The target is the P27 family phage terminase small subunit from Bacillales.

Target sequence: MDEKKIKALKNELLKRTNKKSKVHLEKVDRYINLVEIYYSLDDAIKDYGIMITTINGSQEFTKPNPAIAEKNKINSSLIALGKDLGLDVPMPLVGSNDSKSDLI

Starting nanobody, numbered sequentially rather than by an antibody scheme: QVQLQESGGGLVQPGGSLRLSCAASGSTVSDSYMGWYRQAPGKQREPVAISFSDGTTLYAEPVKGRFTISRDNAQNKVYLQMNSLKPEDTAVYYCWLIDLSYGGKSWGQGTQVTVSS

Modelled complex:
Amino acid sequence: MDEKKIKALKNELLKRTNKKSKVHLEKVDRYINLVEIYYSLDDAIKDYGIMITTINGSQEFTKPNPAIAEKNKINSSLIALGKDLGLDVPMPLVGSNDSKSDLI
Amino acid sequence: QVQLQESGGGLVQPGGSLRLSCAASGSTVSDSYMGWYRQAPGKQREPVAISFSDGTTLYAEPVKGRFTISRDNAQNKVYLQMNSLKPEDTAVYYCWLIDLSYGGKSWGQGTQVTVSS
Repeated sequence: MDEKKIKALKNELLKRTNKKSKVHLEKVDRYINLVEIYYSLDDAIKDYGIMITTINGSQEFTKPNPAIAEKNKINSSLIALGKDLGLDVPMPLVGSNDSKSDLI
Repeated sequence: QVQLQESGGGLVQPGGSLRLSCAASGSTVSDSYMGWYRQAPGKQREPVAISFSDGTTLYAEPVKGRFTISRDNAQNKVYLQMNSLKPEDTAVYYCWLIDLSYGGKSWGQGTQVTVSS
């Protein structure tokens, strides 16, 4: 886990929120907490693989690492909380996407 | 706050057995992922075993068939039974827990296992 990256992410989130609102500060803390869970689940997948094999009697069968499903739940929560924090808004200072679809 | 306390380490001869215990407080073992890592002097921490909340257990290749992870949900503990110990199993063993409700991963302080003739 890279504590510098987590701190930088938290600082960026704080710049996008009302620091005088305790509710918004709590949401930033929860977002960071979810990110840390996400990385911990990634470690479990890295350690043991995406697909695992179990043996039941004489048969092998393969299933996804259980951490994958849990990571998906965490990701859904991150998306929802990110929208609540305004992270789905395009960055106004990002260079333009060379899209011509809106001319029509 | 989640706290983990390992015990059961010690000095043992090659071929011997030890049982490590990890007591958890501030978190519920039954709703958590739990496992063991180890770190030998001068080496990086490496995985040993994991117990998922659905009962699935997995082991790192060097310990398969010799080590067994188990849970006692009533006592809020996890165990590592280590059989057929080898000198290369010498390390500090760390219990860890992922608490999906409180967030993040928690570590114990570690217990020393030394396998030497």

All structures and outcomes here are computed predictions, and none has been checked by experiment.

Round 1 makes the replacements Y33F and G104P. The binder's Tyr33, in CDR1, rests against target Leu41 and Ala67 and hydrogen-bonds to the backbone of Pro66, while Gly104, in CDR3, only grazes the target helix from Asn33 to Ser40. The pair is predicted to make the nanobody bind better, and this variant becomes the working design. Phe33 gives up the hydrogen bond but packs against target Leu41, Pro66, Ala67 and Glu70. Pro104 meets target Glu36 and Ile37, and binder Lys105 gains a salt bridge to target Asp43. Broader packing and a stiffer loop may both contribute.

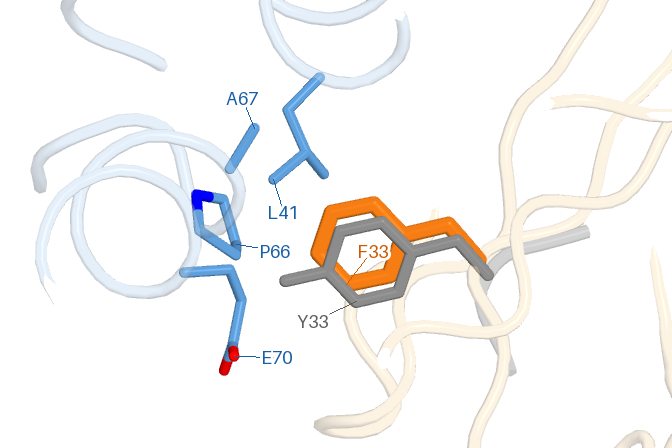
Y33F, with the old side chain in gray, the new one in orange, and target Leu41, Pro66, Ala67 and Glu70 in blue. Throughout, dashed lines are the polar contacts of just the one model drawn; the text goes by what most predictions agree on, which may be fewer bonds.

Round 2 tries I50F and F52I in CDR2, where Ile50 lies against target Tyr48 and Phe52 against target Asn65 and Pro66. The computed verdict is greatly reduced binding. No reliable pose emerges, so it is only an inference that the branched and aromatic side chains each fit their own spot and cannot trade places.

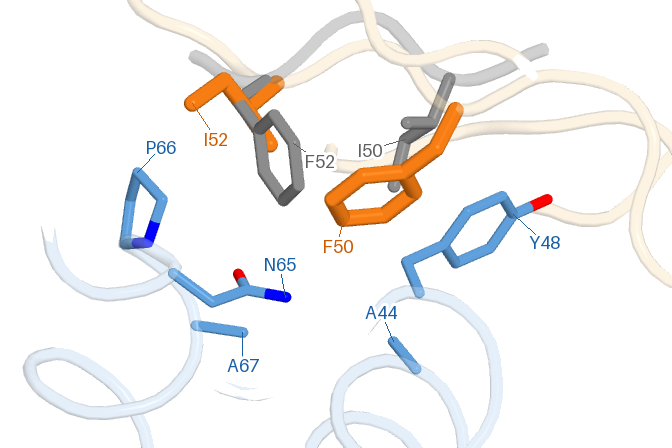
F52I and I50F beside target Tyr48, Asn65 and Pro66.

Round 3 pairs I50W with T56V, changing the isoleucine on target Tyr48 and a CDR2 threonine that hydrogen-bonds to target Lys63. These likely make the nanobody a much looser binder than the working design. The variant cannot be placed with confidence. Tryptophan may crowd the interface, and valine lacks the hydroxyl for that bond.

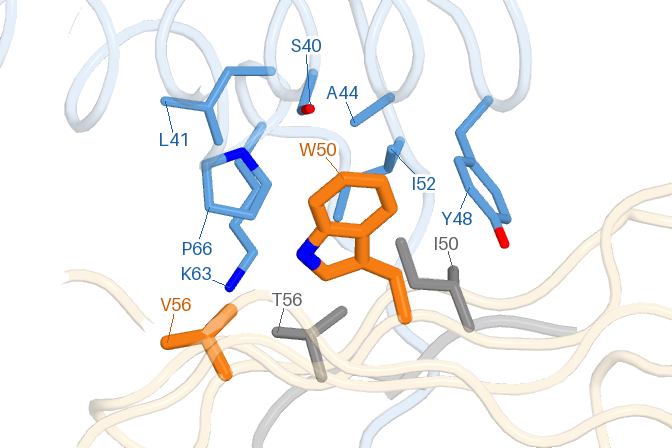
I50W and T56V near target Ala44, Tyr48, Ile52 and Lys63.

Round 4 introduces L58N and I98L. Leu58 in CDR2 contacts target Tyr48 and Ile52, and Ile98 in CDR3 contacts target Ser40. The nanobody is predicted to bind better, and both replacements enter the working design. Asn58 keeps the same partners, while Leu98 also reaches target Leu41. The backbone of binder Gly103 gains a hydrogen bond to target Asn33, as that of Lys105 loses one to target Ser40. Leucine, branching farther from the backbone, may fit this helix better, though neither replacement is tested alone.

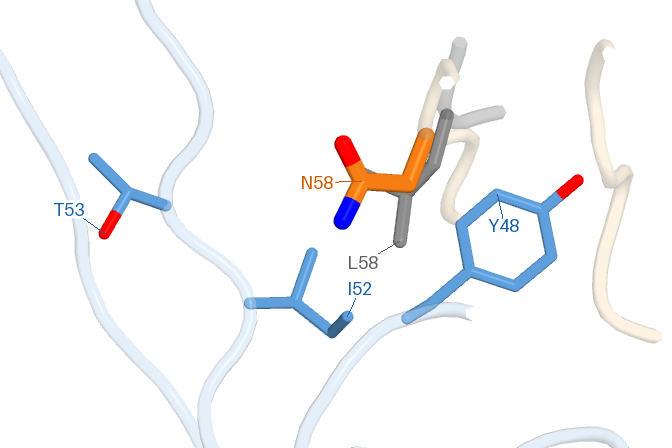
L58N beside target Tyr48, Ile52 and Thr53.

Round 5 tests D54A and L98G. Asp54 in CDR2 forms a salt bridge with target Lys63 and touches Pro66, while Leu98 covers target Ser40 and Leu41. The modelled verdict is sharply reduced binding. There is no dependable pose to inspect, but removing a charge pair and a hydrophobic side chain plausibly undermines both loops at once.

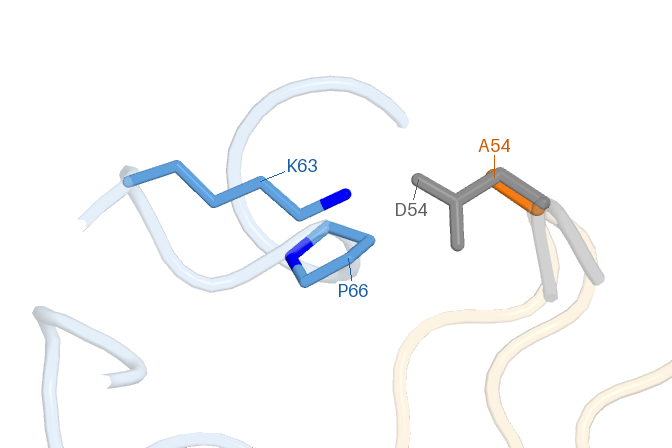
D54A laid onto the earlier design's pose, with target Lys63 and Pro66.

Round 6 makes T57W and L98H. Thr57 in CDR2 only brushes target Ile52 and Thr54, and Leu98 sits on target Ser40 and Leu41. The expected result is a far looser binder. Trp57 merely skims the target strand, and His98 keeps leucine's partners. Binder Leu100 and Lys105 gain some packing, but Gly103 loses its bond to target Asn33, and Thr56 and Pro104 stop packing on target Lys63 and Glu36. Polar histidine may be a poor match for target Leu41, while tryptophan adds bulk without a firm contact.

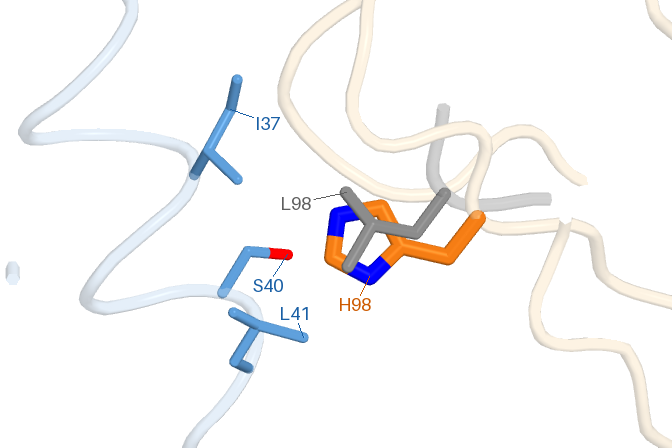
L98H beside target Ile37, Ser40 and Leu41.

Round 7 combines I50L and T56Y. Ile50 touches target Tyr48, and Thr56 lies against target Lys63 and Pro66, hydrogen-bonding to the lysine. Together they are predicted to make the nanobody bind much worse. Its placement is too uncertain to show contacts. Tyrosine may be too large here, or position 50 may depend on isoleucine's shape.

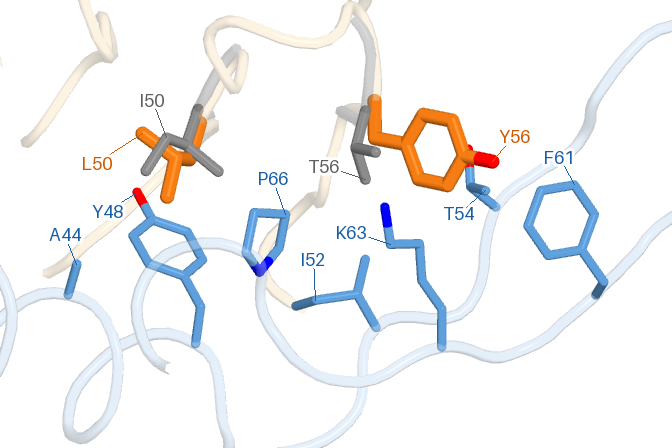
T56Y and I50L near target Tyr48, Ile52, Lys63 and Pro66.

Round 8 changes CDR3 with L100M and K105I. Leu100 leans on target Glu70, and Lys105 touches target Ser40 and pairs with Asp43. The predicted verdict is a large drop in binding. No trustworthy pose is found. Isoleucine cannot form the salt bridge, which is a plausible cost, although the more flexible methionine may share the blame.

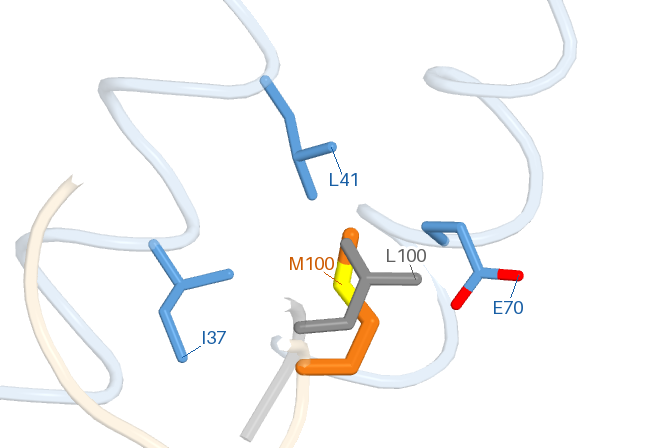
L100M beside target Ile37, Leu41 and Glu70.

Round 9 brings I50W together with G103Y. Ile50 contacts target Tyr48, and the Gly103 backbone bonds to target Asn33. These likely make a looser binder than the working design. The nanobody docks differently, with Trp50 against target Ser40, Asp43 and Ala44, hydrogen-bonding to the serine, and Tyr103 against target Arg30 and Leu81. The move suggests that the original arrangement cannot house one or both rings.

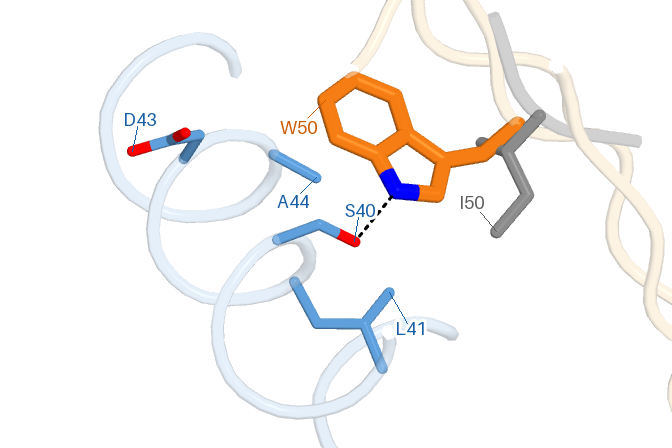
I50W with target Ser40, Leu41, Asp43 and Ala44, the old binder laid onto the new pose.

Round 10 applies D54M, T56L, L98F and L100K. Asp54 and Thr56 both engage target Lys63 and Pro66, while Leu98 rests on target Ser40 and Leu41, and Leu100 on target Glu70. The set is computed to make the nanobody bind far worse. Without a credible pose the cause stays open, but both polar partners of target Lys63 are gone, and CDR3 must accommodate a new ring and a new charge.

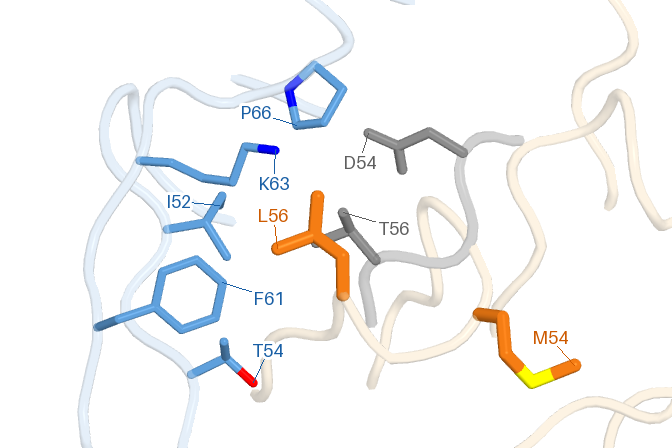
T56L and D54M near target Thr54, Lys63 and Pro66.

Round 11 tries T56V and G103P at two hydrogen-bonding positions: Thr56 bonds to target Lys63, and the Gly103 backbone to target Asn33. The modelled verdict is reduced binding. Val56 still touches the lysine without bonding to it, Pro103 finds no lasting contact, and binder Lys105 loses its salt bridge to target Asp43. These polar losses probably account for the decline, with proline perhaps reshaping CDR3.

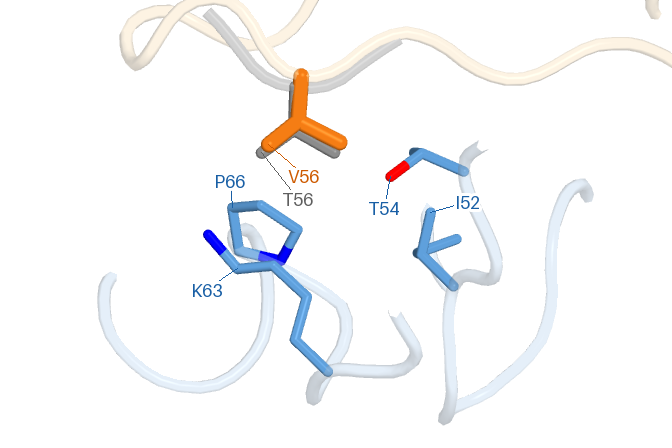
T56V beside target Ile52, Thr54, Lys63 and Pro66.

Round 12 makes I50Y and F52G. Ile50 meets target Tyr48, and Phe52 spans target Ile52, Asn65 and Pro66. The pair is expected to give a looser binder. Tyr50 reaches target Ala44, Tyr48, Ile52 and Asn65, hydrogen-bonding to the asparagine, while Gly52 scarcely reaches target Pro66. Although contacts appear elsewhere, the hydrogen bonds from Thr56 to target Lys63 and from Gly103 to target Asn33 disappear. Tyrosine seems to take over part of phenylalanine's surface without fully replacing it.

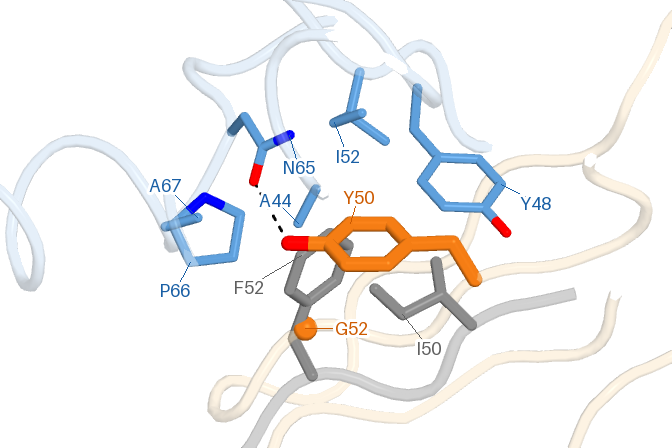
I50Y and F52G near target Tyr48, Ile52, Asn65 and Pro66.

Round 13 combines D54S with three reversions, N58L, L98I and P104G. Asp54 pairs with target Lys63, Asn58 touches target Tyr48 and Ile52, Leu98 covers target Ser40 and Leu41, and Pro104 meets target Glu36. The nanobody is predicted to bind much worse. No convincing pose results. Losing the salt bridge while undoing most of the earlier accepted replacements is a plausible explanation.

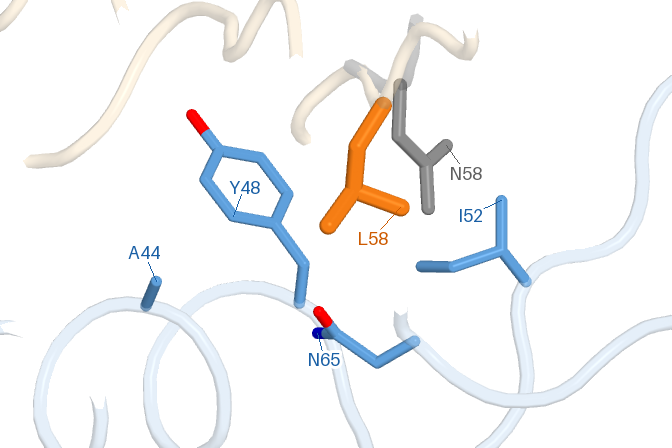
N58L laid onto the earlier design's pose, with target Ala44, Tyr48, Ile52 and Asn65.

Round 14 tests I50V, N58V, L100W and S101I. Ile50 and Asn58 share target Tyr48, with Asn58 also on target Ile52. Leu100 contacts target Glu70, and Ser101 grazes target Asn33 and Ile37. The computed verdict is greatly reduced binding. The new side chains keep nearly the same partners, and the one clear loss is the bond from binder Gly103 to target Asn33. The contacts do not explain so large a drop.

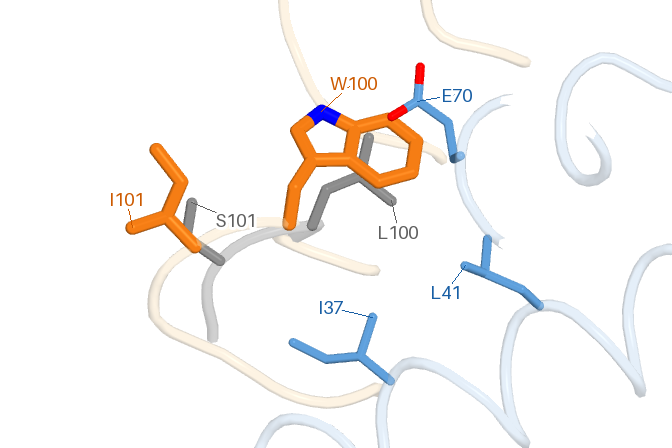
L100W and S101I beside target Ile37, Leu41 and Glu70.

Round 15 introduces I50V, Y59L, G103R and P104A. Ile50 presses on target Tyr48, which binder Tyr59 only brushes. Gly103 bonds to target Asn33, and Pro104 touches target Glu36. The set likely makes a looser binder. Val50 and Leu59 change little, and Arg103 keeps the backbone bond while reaching target Leu34 and Ile74 and hydrogen-bonding to Ser77. However, Ala104 hardly touches the target, Thr56 stops packing on target Lys63, and Lys105 loses its salt bridge. These losses apparently outweigh what arginine adds.

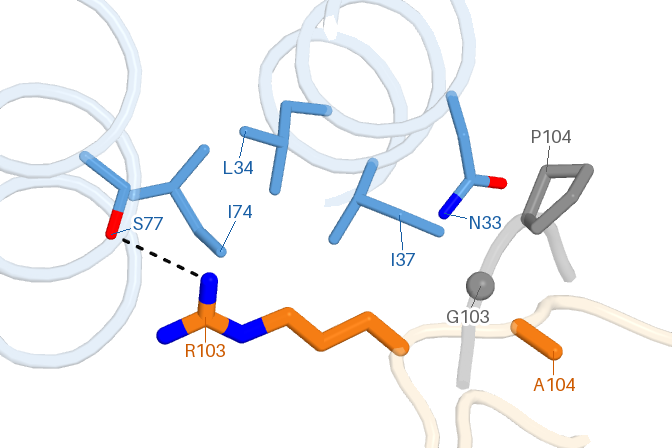
G103R and P104A with target Asn33, Leu34, Ile74 and Ser77, the old binder laid onto the new pose.

Round 16 applies D54S, T56S, L98I and P104G. Asp54 and Thr56 hold target Lys63 and Pro66, while Leu98 and Pro104 lie along the target helix at Ser40, Leu41 and Glu36. They are predicted to make the nanobody bind worse. Ser56 retains its hydrogen bond and Ile98 its packing, but Ser54 and Gly104 make only glancing contact. The salt bridges to target Lys63 and Asp43 and the bond to Asn33 all vanish, which probably explains the result.

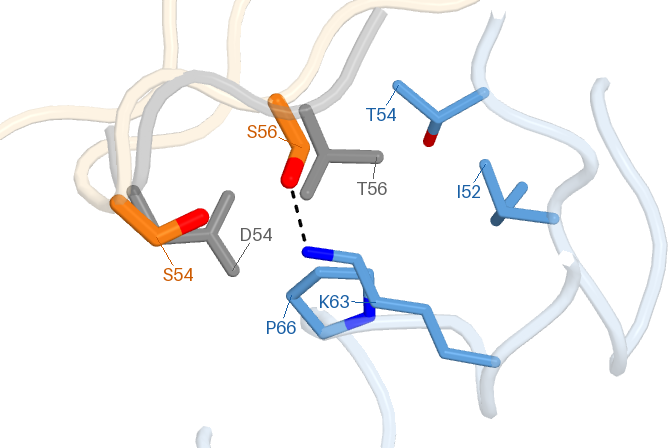
T56S and D54S near target Ile52, Thr54, Lys63 and Pro66.

Round 17 makes T56S, N58A, S101R and Y102R. Thr56 bonds to target Lys63 and touches Pro66, Asn58 rests on target Tyr48 and Ile52, and Ser101 and Tyr102 skim target Asn33 and Ile37. The modelled verdict is improved binding, and all four join the working design. Ser56 shifts to target Thr54, to which binder Thr57 gains a backbone hydrogen bond, and Ala58 keeps both partners. Arg102 takes over from Gly103 in making a backbone bond to target Asn33, while Arg101 stays peripheral. Smaller side chains may let CDR2 settle against the target strand, though the arginines could also contribute.

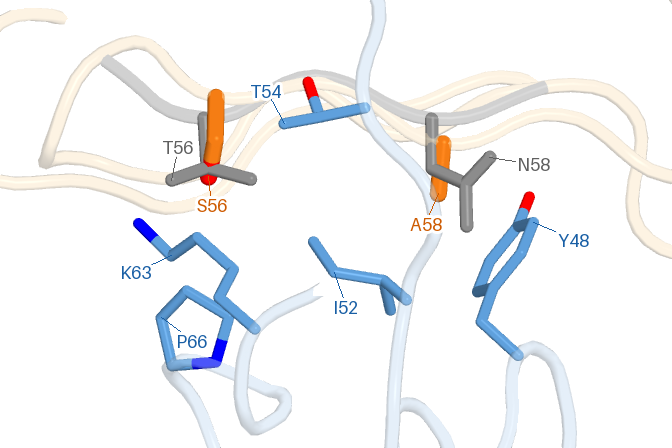
T56S and N58A beside target Tyr48, Ile52, Thr54 and Lys63.

Round 18 tries F33S and S56N. Phe33 lies among target Leu41, Pro66, Ala67 and Glu70, and Ser56 touches target Thr54. These likely make a looser binder than the working design. Ser33 has no stable contact, Asn56 turns to target Lys63, and Thr57 loses its backbone bond to target Thr54. New contacts from binder Leu100 and Lys105 seem unable to offset the missing ring and bond.

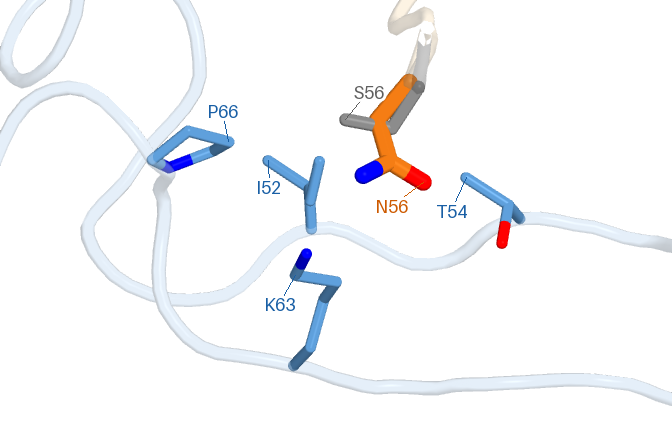
S56N beside target Ile52, Thr54, Lys63 and Pro66.

The best design overall comes from round 17 and carries Y33F, T56S, L58A, I98L, S101R, Y102R and G104P. It is predicted to bind far better than the starting nanobody, with moderate confidence in the modelled interface.

Final sequence: QVQLQESGGGLVQPGGSLRLSCAASGSTVSDSFMGWYRQAPGKQREPVAISFSDGSTAYAEPVKGRFTISRDNAQNKVYLQMNSLKPEDTAVYYCWLLDLRRGPKSWGQGTQVTVSS

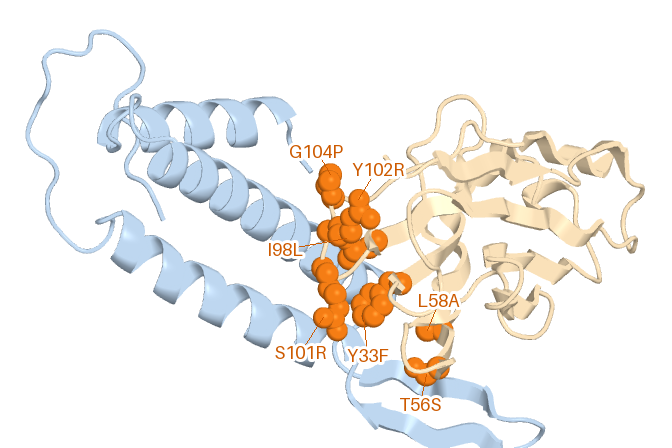
The final complex, with the target in pale blue, the binder in pale orange, and side chains that differ from the start as orange spheres.

Because replacements always come in groups, preferences at single positions remain inferences. The predictions favor a hydrophobic center on the binder: Phe33 over target Leu41, Pro66, Ala67 and Glu70, Phe52 over target Ile52, Asn65 and Pro66, Leu98 on target Ser40 and Leu41, and Leu100 on target Glu70. They also favor Ile50 against target Tyr48, beside the unvaried framework residues Tyr37, Pro47 and Ala49, which hold target Asp47 and Tyr48.

Around that center, they favor an acidic binder residue at 54 for target Lys63 and a basic one at 105 for target Asp43. Small side chains at 56 and 58 suit the target strand at Ile52 and Thr54, while Pro104 and a CDR3 backbone bond to target Asn33 suit the helix. The predictions disfavor stripping the rings from binder positions 33 and 52, adding large side chains at 50, 56, 57, 98 or 100, and trading either salt bridge for new contacts at the edge of the interface.